# Tuning a minibinder against the tRNA methylase TrmL

The target is tRNA(Leu) C34 or U34 (ribose-2'-O)-methylase TrmL from Oceanospirillales.

Target sequence: MDIIPVIIYEHFKKPDHMQEEFACIGLTNPKSASNLGSVLRAAGCFGADEVWYHGNRIEYAKKYATDTQLAAERVALVKVESFIEQKPIDVKLVCVELTVGATPLAEFTHPEKALYVFGPEDGSISQEVVSKADAVVYIPTHDCLNLAATANIVLYDRATKRNLVSRSDEQIIDSRDRNNVTKI

Starting binder: MRLLVIEPPNATPAEARERARLYASPEAQAALREQLASDPELRRLAREGRLRVYEVAPDGELFRVPVR

Predicted starting complex, target first:
């Protein structure tokens, strides 16, 4: 007992008040490994902390998608059983869904700590989750967007409105393809 | 068998997997599970997002453990 509690206790003894920002993507019963990979790339590019998913449809595709190498080095890909039950209390639940009465994304003020839940490719977020959302937002379009496209737009909007990515020349150079030497 | 790990909120997936390996013994796992079940402060920290509790599968897949 003492070895394990002492190690854990010392490791977590220090207050960590620097965890002010938290962005997590929640995927409802996703189907496509390609969509999942694209969401993970978006999360890495925009600095989201985790990608959660539930459901079992993706498990077969994950096991046989070895050449895709899901980009999980910086962003945890985490299976959950319930968004509601496993969301930390101070994280806001933001459902991204074409629901009557939802807030257009452009008008939305992103909370400091958020779990953004998206519906599956072939359905919607459950009514239980929507009913418990702190906000429901949508992207005005003429037709529905692909899951990964929707996630990219939401994360871009968050990063922009909360100033989460440096706009410096150094950041441009550090983030671009090494062959990109274009000039204005 | 999935291995329980308790991580700070800024831990990377690689760090969580490494801690799982470090505490993989049955004795360490039993102690971790007992402490999580019996320590209200650990559960409070997890509910507040100040700890992340995962299980790590043999293939490295991460599962979030519900904490109430």
């Amino acid at each position: 007992m003492d070895i394990i509690p002492v190690i854990i206790y010392e490791h977590f003894k220090k207050p960590d008040h620097m965890q002010e920002e938290f962005a997590c993507i929640g995927l409802t019963n996703p189907k496509s490994a390609s969509n999942l990979g694209s969401v993970l790339r978006a999360a890495g590019c925009f600095g989201a902390d985790e990608v959660w998913y539930h459901g079992n449809r993706i498990e077969y595709a994950k096991k046989y998608a070895t050449d895709t190498q899901l980009a999980a080095e910086r962003v945890a890909l985490v299976k959950v059983e319930s968004f509601i039950e496993q969301k930390p209390i101070d994280v806001k639940l933001v459902c991204v869904e074409l629901t009557v009465g939802a807030t257009p994304l452009a008008e939305f003020t992103h909370p400091e700590k958020a779990l953004y839940v998206f519906g599956p490719e072939d359905g919607s977020i459950s009514q239980e989750v929507v009913s418990k959302a702190d906000a429901v937002v949508y992207i005005p379009t003429h037709d529905c967007l692909n899951l990964a496209a929707t996630a990219n737009i939401v994360l871009y909007d968050r990063a922009t409105k909360r100033n989460l990515v440096s706009r410096s020349d150094e950041q441009i150079i550090d983030s671009r393809d090494r062959n990109n030497v274009t000039k204005i | 068998m999935r291995l329980l790990v308790i991580e700070p909120p800024n831990a990377t997936p690689a760090e969580a997997r490494e801690r799982a390996r470090l505490y993989a013994s049955p004795e360490a796992q039993a102690a971790l599970r007992e402490q999580l079940a019996s320590d209200p402060e650990l559960r409070r920290l997890a509910r507040e997002g100040r700890l992340r509790v995962y299980e790590v599968a043999p293939d490295g897949e991460l599962f979030r453990v519900p904490v109430r």

All structures and binding effects here are model predictions, and experiments might show something different.

## 1. I6G and L62A

Predicted affinity decreases with this pair. In the starting design, the binder's I6 rests against target I8 and F12, while L62, on its third strand, covers target V78. The candidate has no reliable pose, but both changes remove hydrophobic bulk, so either could be responsible.

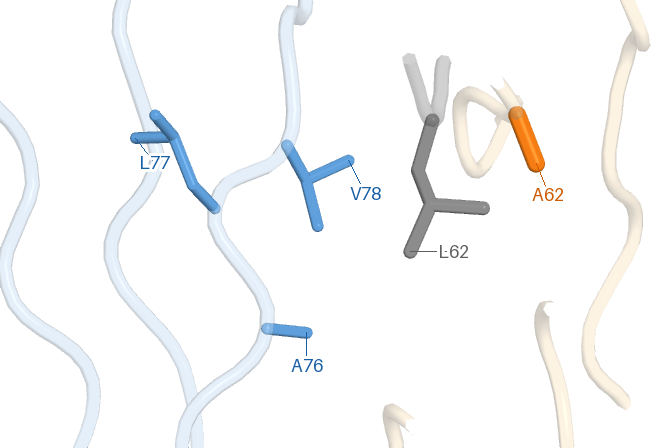
L62A is overlaid on the earlier pose near target A76, L77 and V78, with the old side chain gray, the new one orange and target residues blue. In every panel, a dashed line is a polar contact in that particular model; the description keeps to bonds found in a majority of the models.

## 2. Y23M

Y23M is predicted to be harmful. The tyrosine, in the binder's first helix, lies against target I4 and I7. The model cannot place this candidate with confidence; perhaps a flexible methionine is a poor substitute for a flat ring.

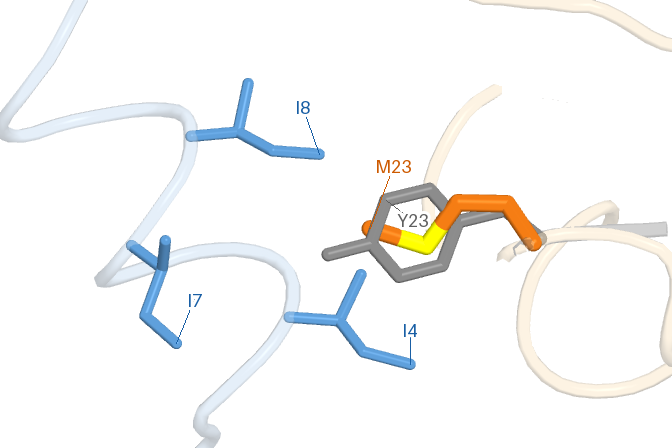
Y23M is shown with target I4, I7 and I8.

## 3. E48R and R52K

Together, these changes increase predicted affinity. In the binder's third helix, E48 only grazes target P88 and D90, whereas R48 forms a salt bridge with D90. On the second strand, K52 keeps the salt bridge to target E50, and binder R50 gains contact with target D16. The charge reversal beside D90 is the likeliest explanation, though it is not tested alone. This candidate becomes the incumbent.

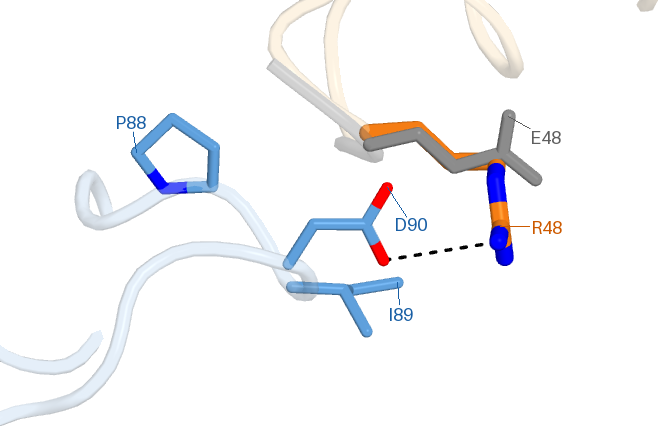
E48R appears beside target P88, I89 and D90.

## 4. I6F and E61T

Here predicted affinity decreases sharply. Binder E61, on the third strand, hydrogen-bonds to target Y53 and pairs with K62, although it sits near the like-charged E59. Threonine gives up that charge, while phenylalanine may crowd target I8 and F12. With no dependable pose, the cause stays open.

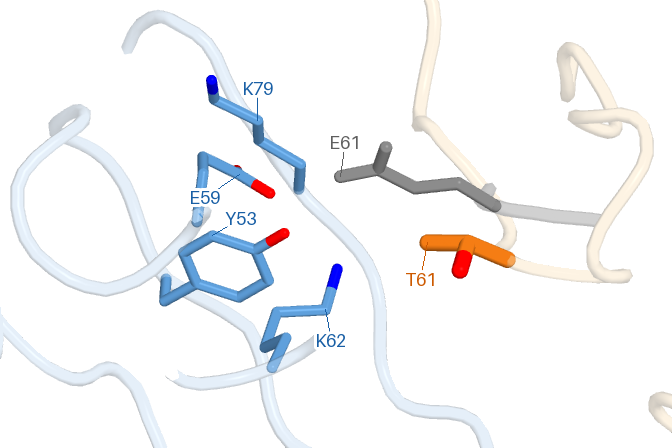
E61T is drawn with target Y53, E59, K62 and K79.

## 5. L51F and E61Y

These two are predicted to be very harmful. Binder F51, in a loop, touches target F12 as leucine did. Y61 keeps the hydrogen bond to target Y53 and lies against K62 and L77, but forms no salt bridge. Meanwhile target F12 gains binder L45 but loses I6 and P8, and binder Q35 leaves target P5. The larger rings may disturb the surrounding fit.

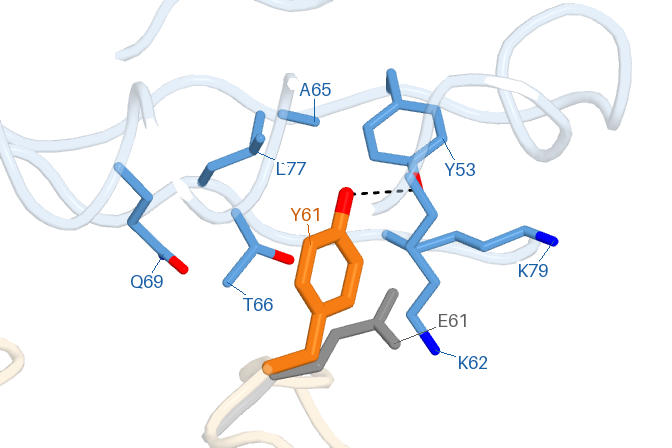
E61Y sits among target Y53, K62, A65, T66, Q69, L77 and K79.

## 6. T12Y and L42V

A large decrease in predicted affinity follows. The binder's loop residue T12 only brushes target E73, and L42, in the third helix, leans on target Y9. No convincing pose emerges. Valine may fall short of Y9, or tyrosine may not fit at position 12.

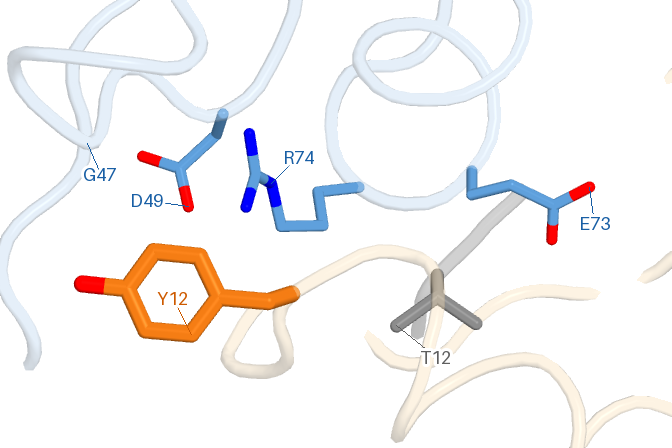
T12Y is superimposed on the earlier pose near target G47, D49, E73 and R74.

## 7. P66E

This change is predicted to be harmful. Like the proline in the binder's tail, glutamate touches target Q86, but it brings a negative charge close to target E85, and repulsion is a plausible cost. Binder R50 and R64 also lose contact with target D16 and V80, respectively.

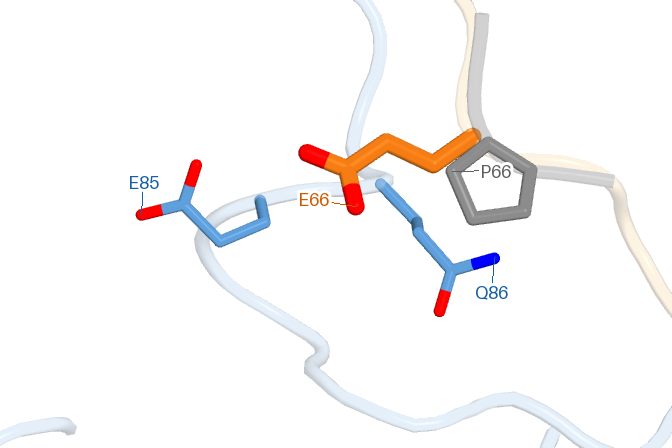
P66E is shown next to target E85 and Q86.

## 8. Y54T and L62K

Predicted affinity decreases relative to the incumbent. Binder Y54, on the second strand, hydrogen-bonds to target E50 and covers V78; threonine does neither. K62 preserves leucine's contact with V78 and its backbone bond to target K79. Binder R17 gains a salt bridge to target E73, while R50 loses one to D16 and P8 leaves H11. The missing tyrosine looks the likelier culprit.

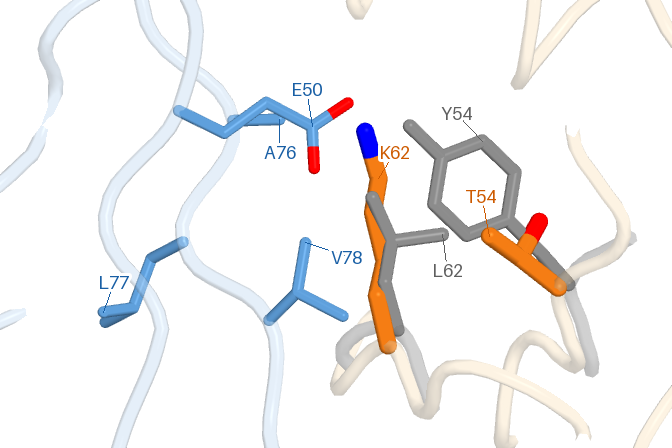
L62K and Y54T appear with target E50, A76, L77 and V78.

## 9. R64E

For R64E, predicted affinity decreases steeply. This third-strand arginine forms a salt bridge with target E50, lies across W52, V78 and V80, and makes backbone hydrogen bonds with K79 and Q86. The candidate cannot be placed reliably. Glutamate probably offers too little packing and repels E50.

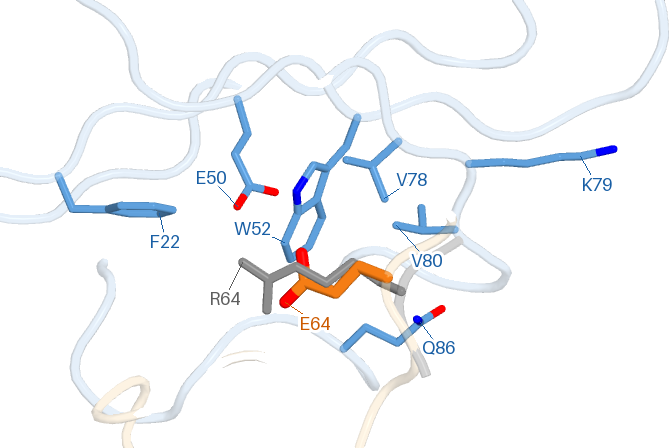
R64E is laid onto the earlier pose among target F22, E50, W52, V78, K79, V80 and Q86.

## 10. R47Q and F63W

The combination is predicted to be harmful. Binder Q47, in the third helix, retains the backbone hydrogen bond to target I89, and W63, on the third strand, rests on target K79 as phenylalanine did. These unchanged contacts do not explain the result.

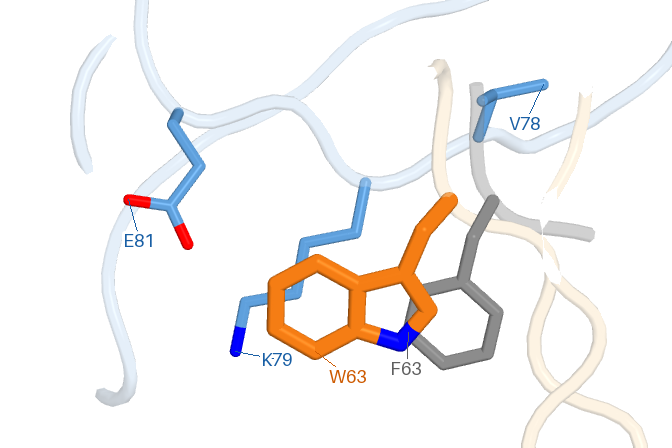
F63W is drawn beside target V78, K79 and E81.

## 11. R17L and V65K

Predicted affinity decreases greatly, and the pose becomes uncertain. In the incumbent, first-helix R17 has no lasting target contact and tail residue V65 only skims target Q86, so the contacts offer little explanation.

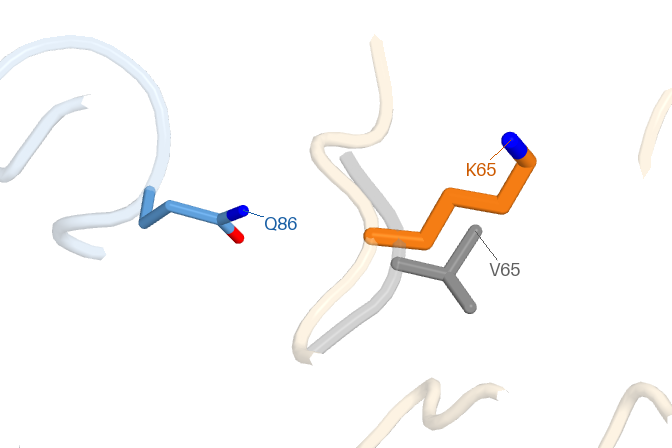
V65K is shown near target Q86.

## 12. R47D

On its own, R47D decreases predicted affinity. The binder's backbone hydrogen bond moves from target I89 to D90, though aspartate still touches I89. Since the glutamine candidate also fares worse, a positive charge may suit this spot near acidic D90.

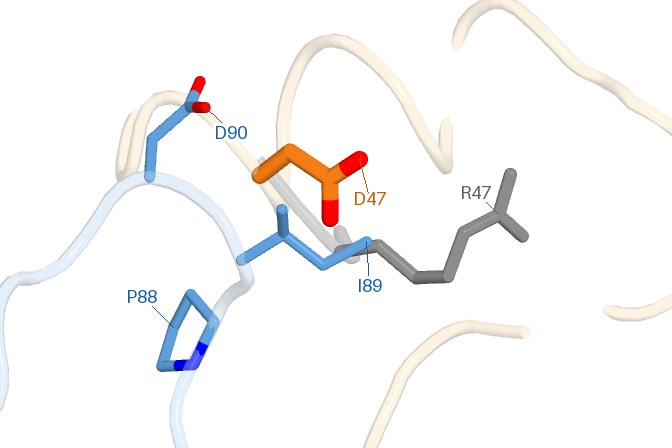
R47D sits by target P88, I89 and D90.

## 13. Y54F

Removing this hydroxyl is predicted to be harmful. The binder's ring still covers target V78, but the hydrogen bond to target E50 disappears. Binder I6 and R50 also lose touch with target F12 and D16, respectively. Both replacements tried at position 54 lack the E50 bond, suggesting that it matters.

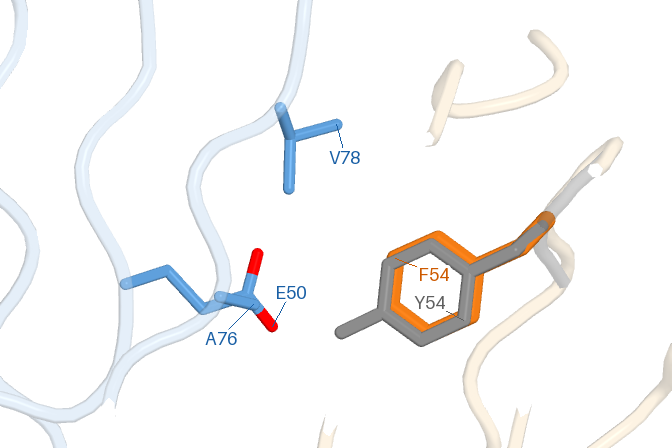
Y54F appears with target E50, A76 and V78.

## 14. Y23W

Tryptophan here brings a large decrease in predicted affinity. The incumbent's Y23 lies against target I4, while the candidate has no trustworthy pose. With methionine also unfavorable, the site seems to need more than hydrophobicity, perhaps tyrosine's particular shape or its hydroxyl.

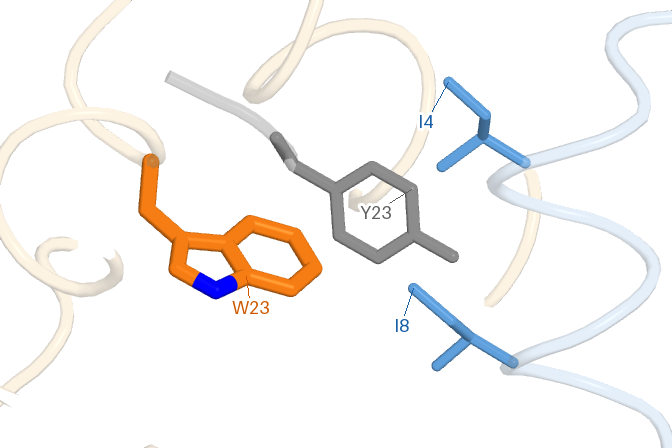
Y23W is overlaid on the earlier pose beside target I4 and I8.

## 15. E7L

E7L is predicted to be helpful. On the binder's first strand, both old and new side chains make only glancing contact with target F12. Elsewhere, binder R64 trades its E50 salt bridge and V78 contact for a hydrogen bond to the target's Q86 backbone and contact with P88, and binder I6 slips off F12. The benefit may be indirect, or come from removing a charge near a hydrophobic patch. This is the new incumbent.

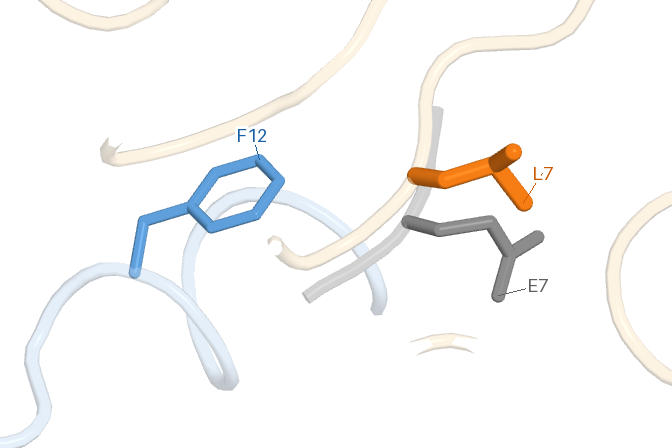
E7L is drawn near target F12.

## 16. E61S and P66Q

Predicted affinity increases with these changes. Binder S61 hydrogen-bonds to target K62, giving up the salt bridge and the Y53 bond but ending the like-charge encounter with E59. Q66 keeps contact with target Q86 and hydrogen-bonds to E85, which glutamate probably repelled. Binder P13 gains contact with target R74, while I6 loosens from I8. Either change could drive the gain, and both carry forward.

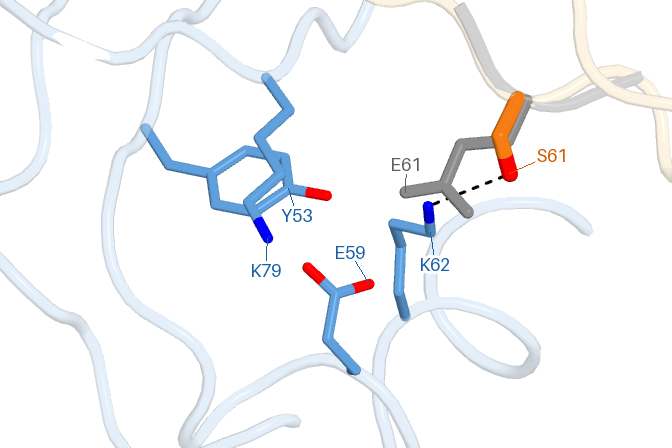
E61S is shown with target Y53, E59, K62 and K79.

## 17. I6A and P8G

This candidate's predicted affinity decreases markedly. The binder's loop residue P8 rests on target F12, whereas glycine only grazes I8 and Y9. Position 6, already loosely engaged, now just brushes target V6. The pose shifts, and binder R64 regains its salt bridge to target E50. Losing proline's packing and rigidity may matter most, though neither change is tested alone.

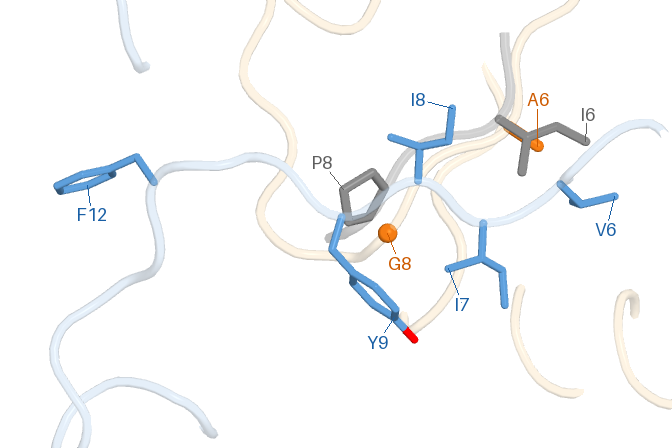
P8G and I6A appear near target V6, I7, I8, Y9 and F12.

## What this target wants from a binder

Candidate 16 is the best overall, carrying E7L, E48R, R52K, E61S and P66Q. It has a confidently modelled interface and much higher predicted affinity than the start.

Final binder: MRLLVILPPNATPAEARERARLYASPEAQAALREQLASDPELRRLARRGRLKVYEVAPDGSLFRVQVR

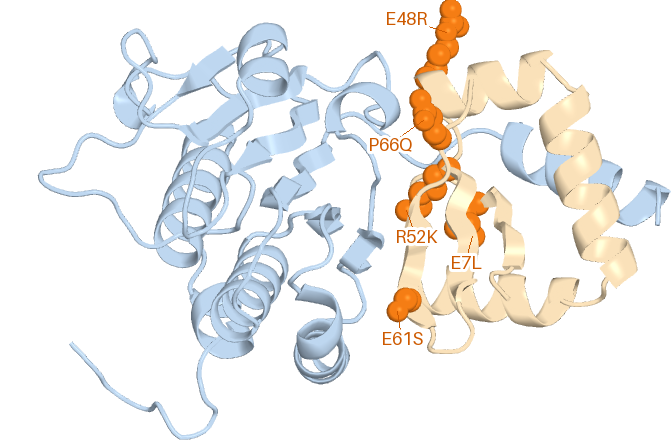
The final complex shows the target in pale blue, the binder in pale orange and the changed side chains as orange spheres.

The predictions favor a binder strand that pairs with the target backbone at K79, with L62 on target V78, F63 on K79 and a long, positive R64 across W52 and V80. Next door, binder Y54 supplies a ring for V78 and a hydroxyl for target E50, which also pairs with binder K52.

Nonpolar side chains cover the target's aromatic residues: binder P8 and L51 on F12, and L42 and L45 on Y9. Binder P13 rests on target E73, R74 and A76. The predictions also favor leucine at binder position 7, arginines at 47 and 48 near target D90, and neutral hydrogen-bonding residues at 61 and 66, specifically serine and glutamine.

They disfavor acidic residues at binder positions 47, 64 and 66, and replacing Y23 or Y54. Resizing the nonpolar residues at 6, 8, 42, 51 or 63 also looks risky, though that evidence comes only from paired changes.